Antibody replacements against an AsnC family transcriptional regulator

The target, from Paraburkholderia: MTSQDQDPIGAAPSSLTVRAAAGQLRIIPVWQALGQHAAHAKRIRVHCSRKQDFFEMTVTFESVSPTALTDITRRLSAQPWVVAASLHTAPASPPRGDS

The starting antibody Fv: VH: QVQLVQSGAEVKKPGASVKVSCKGSGYFSTDDDFHWVRQAPGQRLEWIGEIILIFDITRYNQKFKGRVTLTVDISASTAYMELSSLRSEDTAVYYCARAHFFKDRMIIWGQGTLVTVSS VL: DVVMTQSPLSLPVTPGEPASISCRSSQSRFAPILARSLNWYLQKPGQSPQLLIYGASNRASGVPDRFSGSGSGTDFTLKISRVEAEDVGVYYCMQGLLIPFTFGQGTKVEIK

The two are predicted to dock like this:
Amino acid sequence: MTSQDQDPIGAAPSSLTVRAAAGQLRIIPVWQALGQHAAHAKRIRVHCSRKQDFFEMTVTFESVSPTALTDITRRLSAQPWVVAASLHTAPASPPRGDS
Amino acid sequence: QVQLVQSGAEVKKPGASVKVSCKGSGYFSTDDDFHWVRQAPGQRLEWIGEIILIFDITRYNQKFKGRVTLTVDISASTAYMELSSLRSEDTAVYYCARAHFFKDRMIIWGQGTLVTVSS
Amino acid sequence: DVVMTQSPLSLPVTPGEPASISCRSSQSRFAPILARSLNWYLQKPGQSPQLLIYGASNRASGVPDRFSGSGSGTDFTLKISRVEAEDVGVYYCMQGLLIPFTFGQGTKVEIK
Repeated sequence: MTSQDQDPIGAAPSSLTVRAAAGQLRIIPVWQALGQHAAHAKRIRVHCSRKQDFFEMTVTFESVSPTALTDITRRLSAQPWVVAASLHTAPASPPRGDS
Repeated sequence: QVQLVQSGAEVKKPGASVKVSCKGSGYFSTDDDFHWVRQAPGQRLEWIGEIILIFDITRYNQKFKGRVTLTVDISASTAYMELSSLRSEDTAVYYCARAHFFKDRMIIWGQGTLVTVSS
Repeated sequence: DVVMTQSPLSLPVTPGEPASISCRSSQSRFAPILARSLNWYLQKPGQSPQLLIYGASNRASGVPDRFSGSGSGTDFTLKISRVEAEDVGVYYCMQGLLIPFTFGQGTKVEIK
């Protein structure tokens, strides 16, 4: 499959979710994996599931290359403390009616 | 600017439900996030939940588990909060607040809706 | 839930004098990224809350430069360099990182 060129302006945002067992979520390795893209994080959330005993960290980016985020997700998935890492890209947003 | 206008005050009995509306003066888009926050008399602000339209995610404060439903009707430019099984301690002013997804902060607030729960 | 603790809870001020409000998070595990989601709100008497500071130190649009925010880790401060009459109200810090979002107790600023 072809690698993607740089995304056009207005590309849909992407969310990277990292799940770890409770108490094992490691913020510094996530930030290190993001590298230069950490500055483009627009939204960060942490959710704790008591029933499933997991912490999830979700980092959302406005217009970072899907290829870069896919590579980061793969590298995070390989780390022993990571239960799962996933990438979700939302549909492109329509223009807002007010401004 | 865009404004949020909430429905009027409500008086409810314990066990009833209330649905508060929050209408925007301008259009909503999938880039909008809506939060609901309440304030009981003399108490701090308390976050109820958020609805994130772009990812179709709704998250609730677990304190309200099973009793609160947040929805948005984009075509009507209106957000809704429904709270069921009302108790006297639910007496509060309920605020809606609009955030832009990429700004991730509550910038525009409705005027508040007083909900009084009494027998 | 993350507890946000403000001090003082009541702050009578003479107009023209500075005011300082502290906010401390009970959660240290996520301290390196908390500032990004640390916001300050002002609720004037009879009004809805309004955003003053976001990301610990950024003034929201239209907020006068006498308001400044600072801090990192678990400790944050809101400063008003010269309090004016329109600054009265209850000031809240809020963390928007961990669900549920949580507010501090509020600091009531009033003219003495």

The site centres on a target strand carrying R43, I44, R45 and V46. Acidic VH residues pair with its arginines, while VL hydrogen-bonds to its backbone. Nearby, VH covers target P13, and VL covers a hydrophobic patch around target I27 and W31. Numbering is sequential along each chain.

All structures and binding effects here are computed, not measured. Each mutant is built on and compared with the working design, the best so far.

1. The first mutant combines VH E to W at position 50, VH I to W at position 52 and VL I to M at position 33. Predicted affinity falls sharply, so the start remains the working design. The mutant cannot be placed reliably on the target. VH E50 normally pairs with target R43 and R45, so losing its charge and crowding this spot with tryptophans are plausible causes.

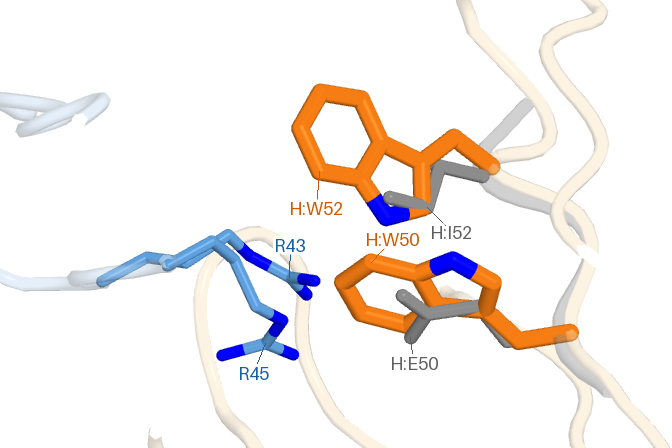
VH E to W at position 50 and I to W at position 52, overlaid on the earlier pose, with old side chains gray, new ones orange and target R43 and R45 blue. Here and below, any dashes link polar atoms that lie close in one sampled model; some don't hold up in repeat predictions, and the text doesn't count them.

2. VH F to V at position 101 brings a large predicted gain in complex formation and is carried forward. The phenylalanine lies against target P13, R43 and T60, whereas valine only grazes K42, R43 and T60. VL R29 also gains contact with target F55. These contacts do not readily explain so large a gain.

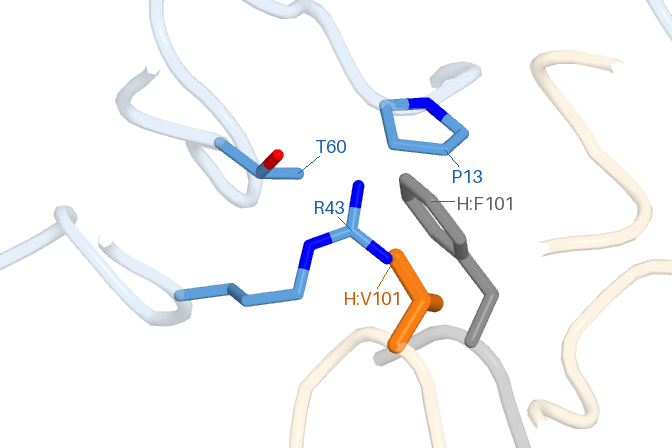
VH F to V at position 101, with target P13, R43 and T60.

3. VH F to D at position 102, VL F to V at position 30 and VL L to D at position 98 are evaluated together. They hurt predicted binding badly and are dropped. No dependable pose emerges. The original side chains cover nonpolar surface, including target P13, I27 and V46, which smaller or charged residues probably cover poorly.

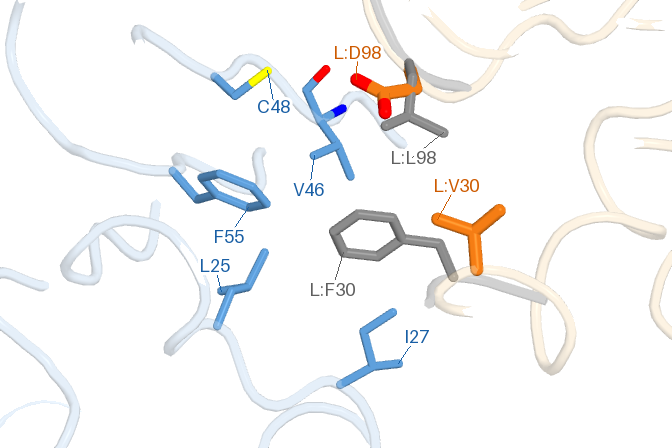
VL F to V at position 30 and L to D at position 98, overlaid on the earlier pose beside target I27, V46 and F55.

4. With VH I to E at position 52 and I to L at position 54, the interface is predicted to bind far better, and both replacements stay. VH E52 still rests against target R43 and adds a salt bridge to it, while VH L54 keeps the contacts with target P13 and A90. Charge pairing is the likelier explanation, though neither replacement is tested alone.

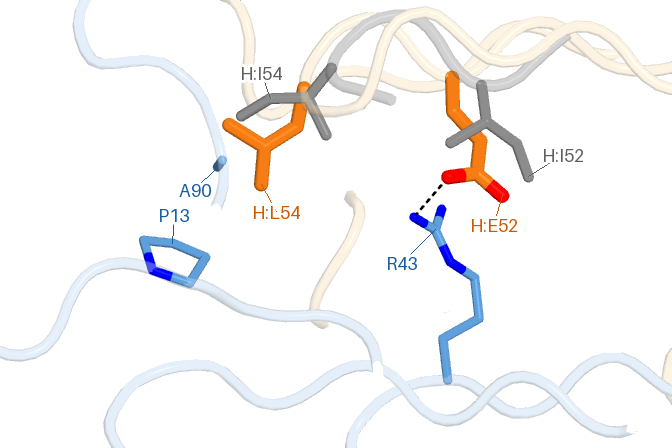
VH I to E at position 52 and I to L at position 54, with target P13, R43 and A90.

5. Combining VH L to Y at position 54, VH I to D at position 107 and VL L to V at position 98 makes predicted binding stronger, and all three enter the working design. VH Y54 extends to target P91, VH D107 brushes target Q4, and VL V98 stays on target V46. The pose shifts, bringing VH R98 into a salt bridge with target D7 and VH H100 against target D7 and P8, while VH F55 and VL F30 lose some packing. No single replacement can take the credit.

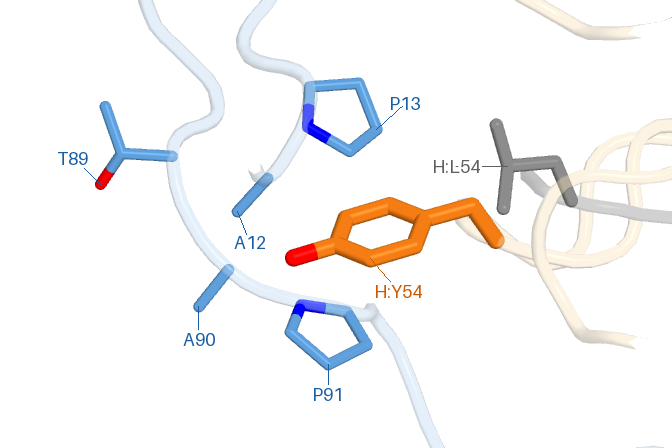
VH L to Y at position 54, with target P13, A90 and P91.

6. VH V to W at position 101 produces modelled binding about equal to the working design's, so valine stays. The indole leaves target R43 and spreads over P13, K42 and T60 to E62. As the binder shifts, VH R98 and H100 lose their hold on the target's D7 loop, perhaps offsetting the new packing. Bulk at this position is evidently tolerable.

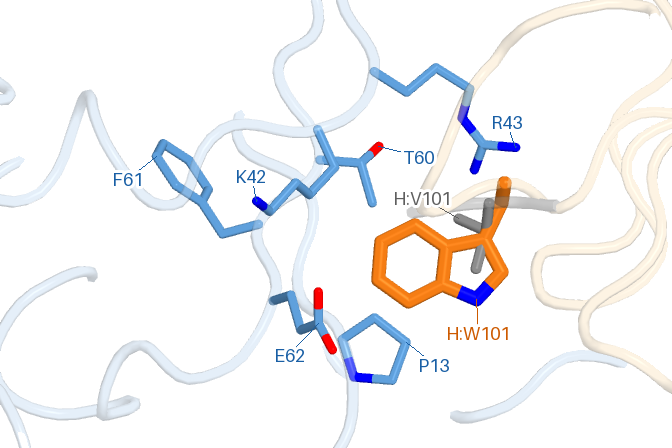
VH V to W at position 101, with target P13, K42, T60 and E62.

7. For VH E to Q at position 52, F to R at position 102 and R to Y at position 105, expected affinity is greatly diminished, and the mutant is set aside. In a shifted pose, VH Q52 offers target R43 a hydrogen bond in place of a salt bridge. VH R102 pairs with target E62 but gives up P8, A11 and K42. VH position 105 has no steady contact either way. The new ion pair apparently cannot make up for the losses.

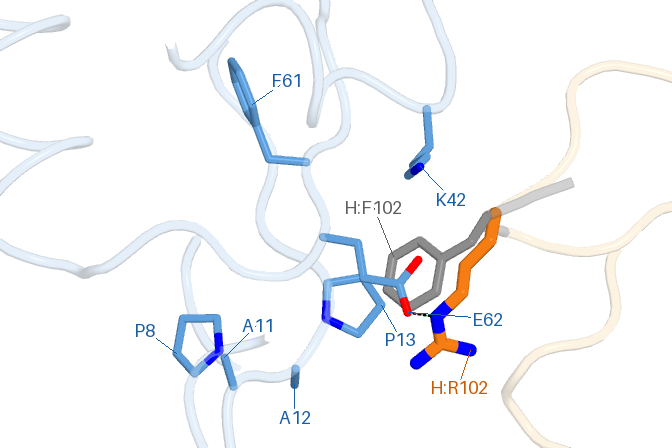
VH F to R at position 102, with target P8, P13, K42 and E62.

8. VH F to R at position 55 and R to Y at position 59 make little predicted difference to complex formation and are not kept. VH Y59 removes a positive charge beside target R45 and touches H47, but VH R55 introduces one beside target R43. One repulsion may simply replace another.

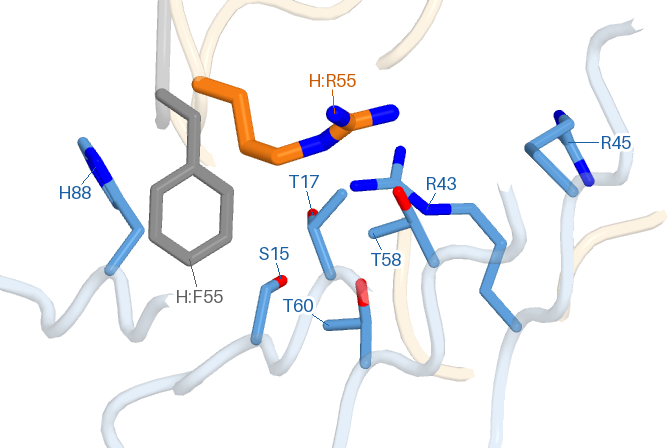
VH F to R at position 55, with target R43, T58 and H88.

9. Next come VL L to Q at position 97 and F to Y at position 101, which greatly hurt computed binding and are discarded. VL Q97 keeps the backbone hydrogen bond to target V46 but trades packing against I44 and V46 for a hydrogen bond to the I44 backbone. VL Y101 adds a hydrogen bond to target R45, and the pose moves. The polar gains seem a poor substitute for hydrophobic cover.

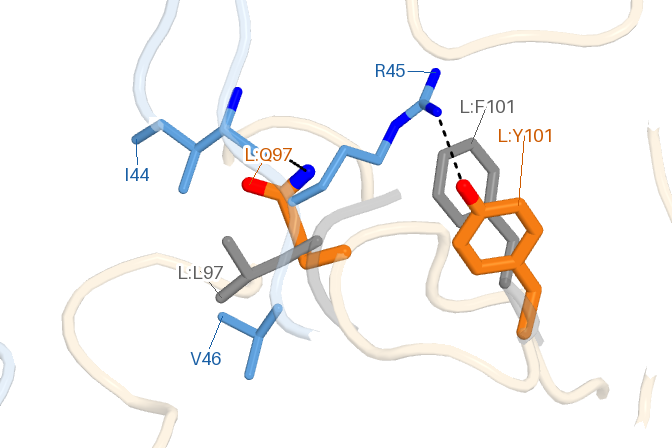
VL L to Q at position 97 and F to Y at position 101, with target I44, R45 and V46.

10. The mutant with VH R to M at position 98 and VL V to W at position 98 is predicted to bind worse and is left behind. VL W98 reaches beyond target V46 to H47, C48 and F55, but VH M98 cannot form the salt bridge to target D7. The pose shifts, and VH H100 and V101 lose packing. The losses in VH may outweigh the wider VL contact.

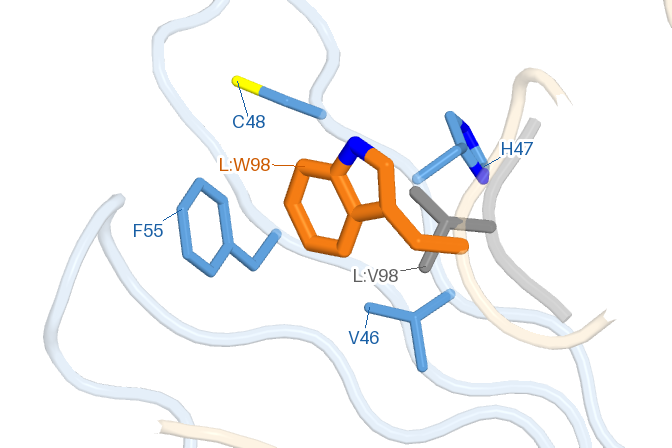
VL V to W at position 98, with target V46, H47, C48 and F55.

11. VH D to H at position 56 leaves predicted binding about the same, so aspartate stays. The salt bridge to target R96 disappears, and histidine finds no steady partner. That arginine sits in a loop near the target's end, where an ion pair may be worth little.

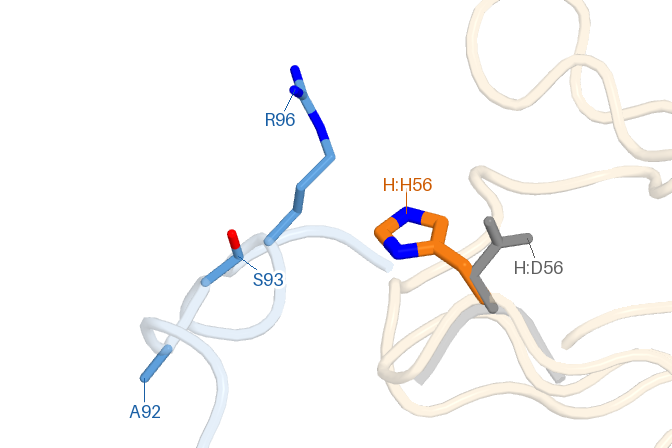
VH D to H at position 56, with target A92, S93 and R96.

12. VH Y to V at position 54 produces roughly equivalent modelled binding, and tyrosine remains. Valine holds target P13 but loses A90 and P91. The pose adjusts, with VH F55 picking up target T60 and A90 as VH R98 and H100 leave target D7. The neighbouring ring may compensate for the smaller side chain.

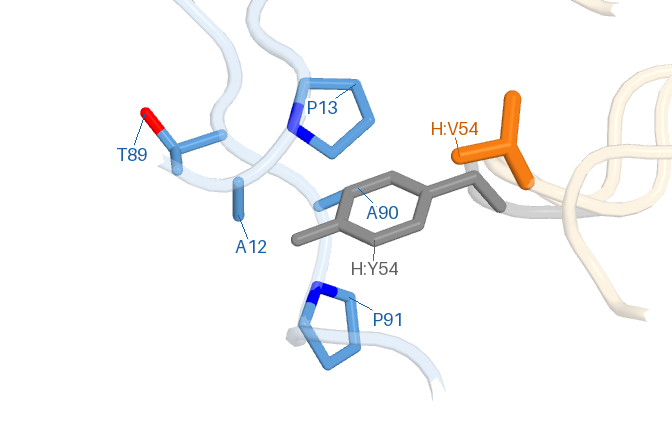
VH Y to V at position 54, with target P13, A90 and P91.

13. After VH R to Q at position 98, VH F to E at position 102 and VL I to F at position 99, predicted affinity is diminished, and the working design stands. VH Q98 loses the pairing with target D7. VH E102 abandons target P8, A11 and P13 and puts a negative charge near E62. These costs probably exceed what VL F99 gains against target R45 and H47.

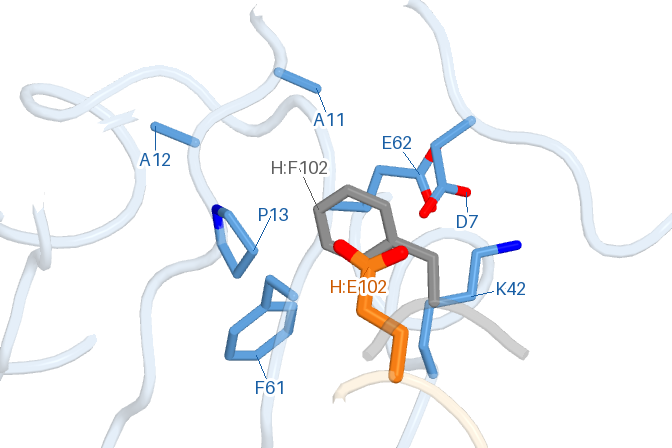
VH F to E at position 102, with target P13, K42 and E62.

14. VH H to N at position 100, V to I at position 101 and R to P at position 105 bring a predicted loss in complex formation and are dropped. VH N100 leaves target D7 and P8, its backbone bonding to R43, while VH I101 adds target T60. VH F102 also loses target P8 and A11. VH P105 makes no steady contact but might reshape the loop; the individual effects cannot be separated.

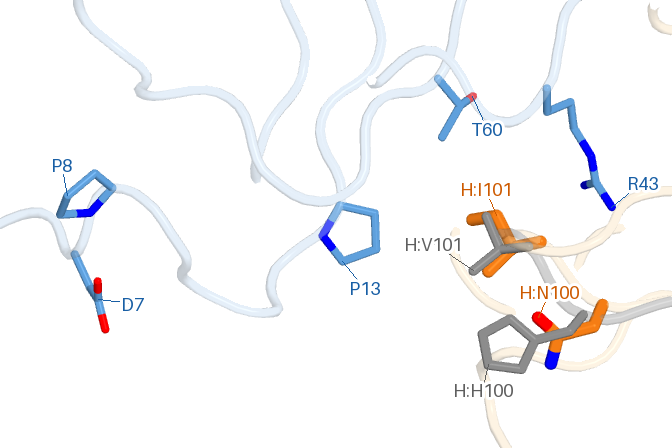
VH H to N at position 100 and V to I at position 101, with target D7, P8, R43 and T60.

15. Evaluated together, VH D to W at position 56 and D to H at position 107 neither help nor hurt predicted binding appreciably, and neither is adopted. VH W56 exchanges the salt bridge to target R96 for packing along A92 to P95, and VH H107 no longer brushes target Q4. Contacts with target D7 and A90 are lost elsewhere, possibly cancelling the gain.

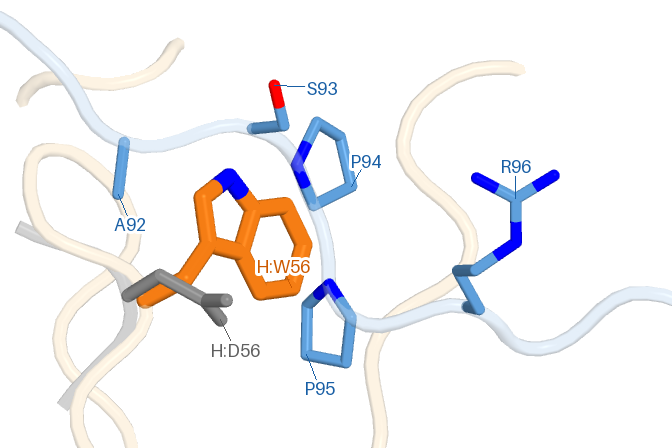
VH D to W at position 56, with target residues A92 to R96.

16. With VL R to L at position 36 and I to V at position 99, the interface is expected to bind much as before, and the working design is unchanged. VL L36 keeps target W31 and adds I44. VL V99 preserves the backbone hydrogen bond with target V46, which plausibly depends little on the side chain.

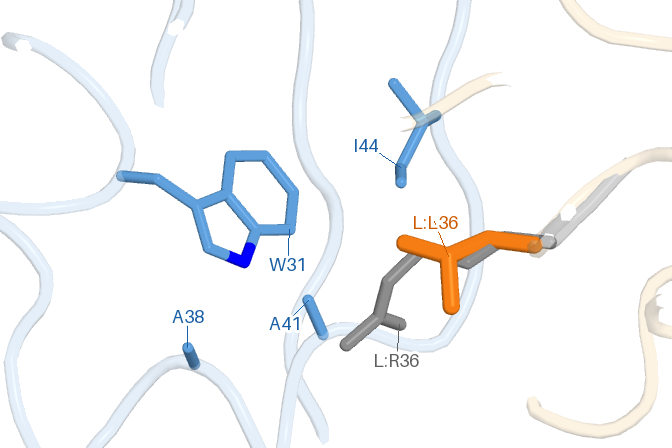
VL R to L at position 36, with target W31 and I44.

The best design overall is mutant 5, predicted to bind far better than the start, with a confidently modelled interface. It carries VH E52, Y54, V101 and D107, and VL V98.

Its sequence: VH: QVQLVQSGAEVKKPGASVKVSCKGSGYFSTDDDFHWVRQAPGQRLEWIGEIELYFDITRYNQKFKGRVTLTVDISASTAYMELSSLRSEDTAVYYCARAHVFKDRMDIWGQGTLVTVSS VL: DVVMTQSPLSLPVTPGEPASISCRSSQSRFAPILARSLNWYLQKPGQSPQLLIYGASNRASGVPDRFSGSGSGTDFTLKISRVEAEDVGVYYCMQGLVIPFTFGQGTKVEIK

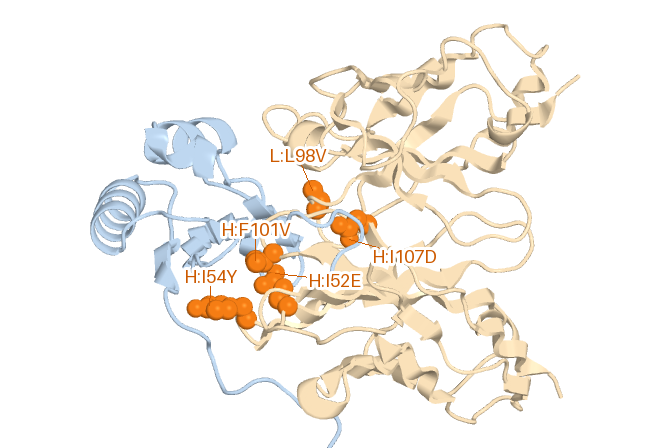
The final complex, with the target pale blue, the binder pale orange and side chains that differ from the start as orange spheres.

The predictions favor a binder that meets target R43 and R45 with acidic side chains, here at VH positions 33, 50, 52 and 104. Around them, they favor hydrophobic cover: VH F102 over target P8 and P13, VL L97 on target I44 and V46, and VL F30 and I33 around target I27. The backbones of VL positions 97 and 99 pair with target V46. Much of this evidence comes from combined replacements, so individual preferences remain inferences.

There is more latitude at VH position 54, which accepts tyrosine or valine, and at VH position 56. VH position 101 does far better with valine than phenylalanine, yet tolerates tryptophan. The salt bridges from VH R98 to target D7 and from VH D56 to target R96 can be lost without a clear predicted penalty. The predictions argue against removing the acids facing the central arginines, putting charged or polar residues at VH position 102 or VL position 97, and assuming that a wider contact means tighter binding.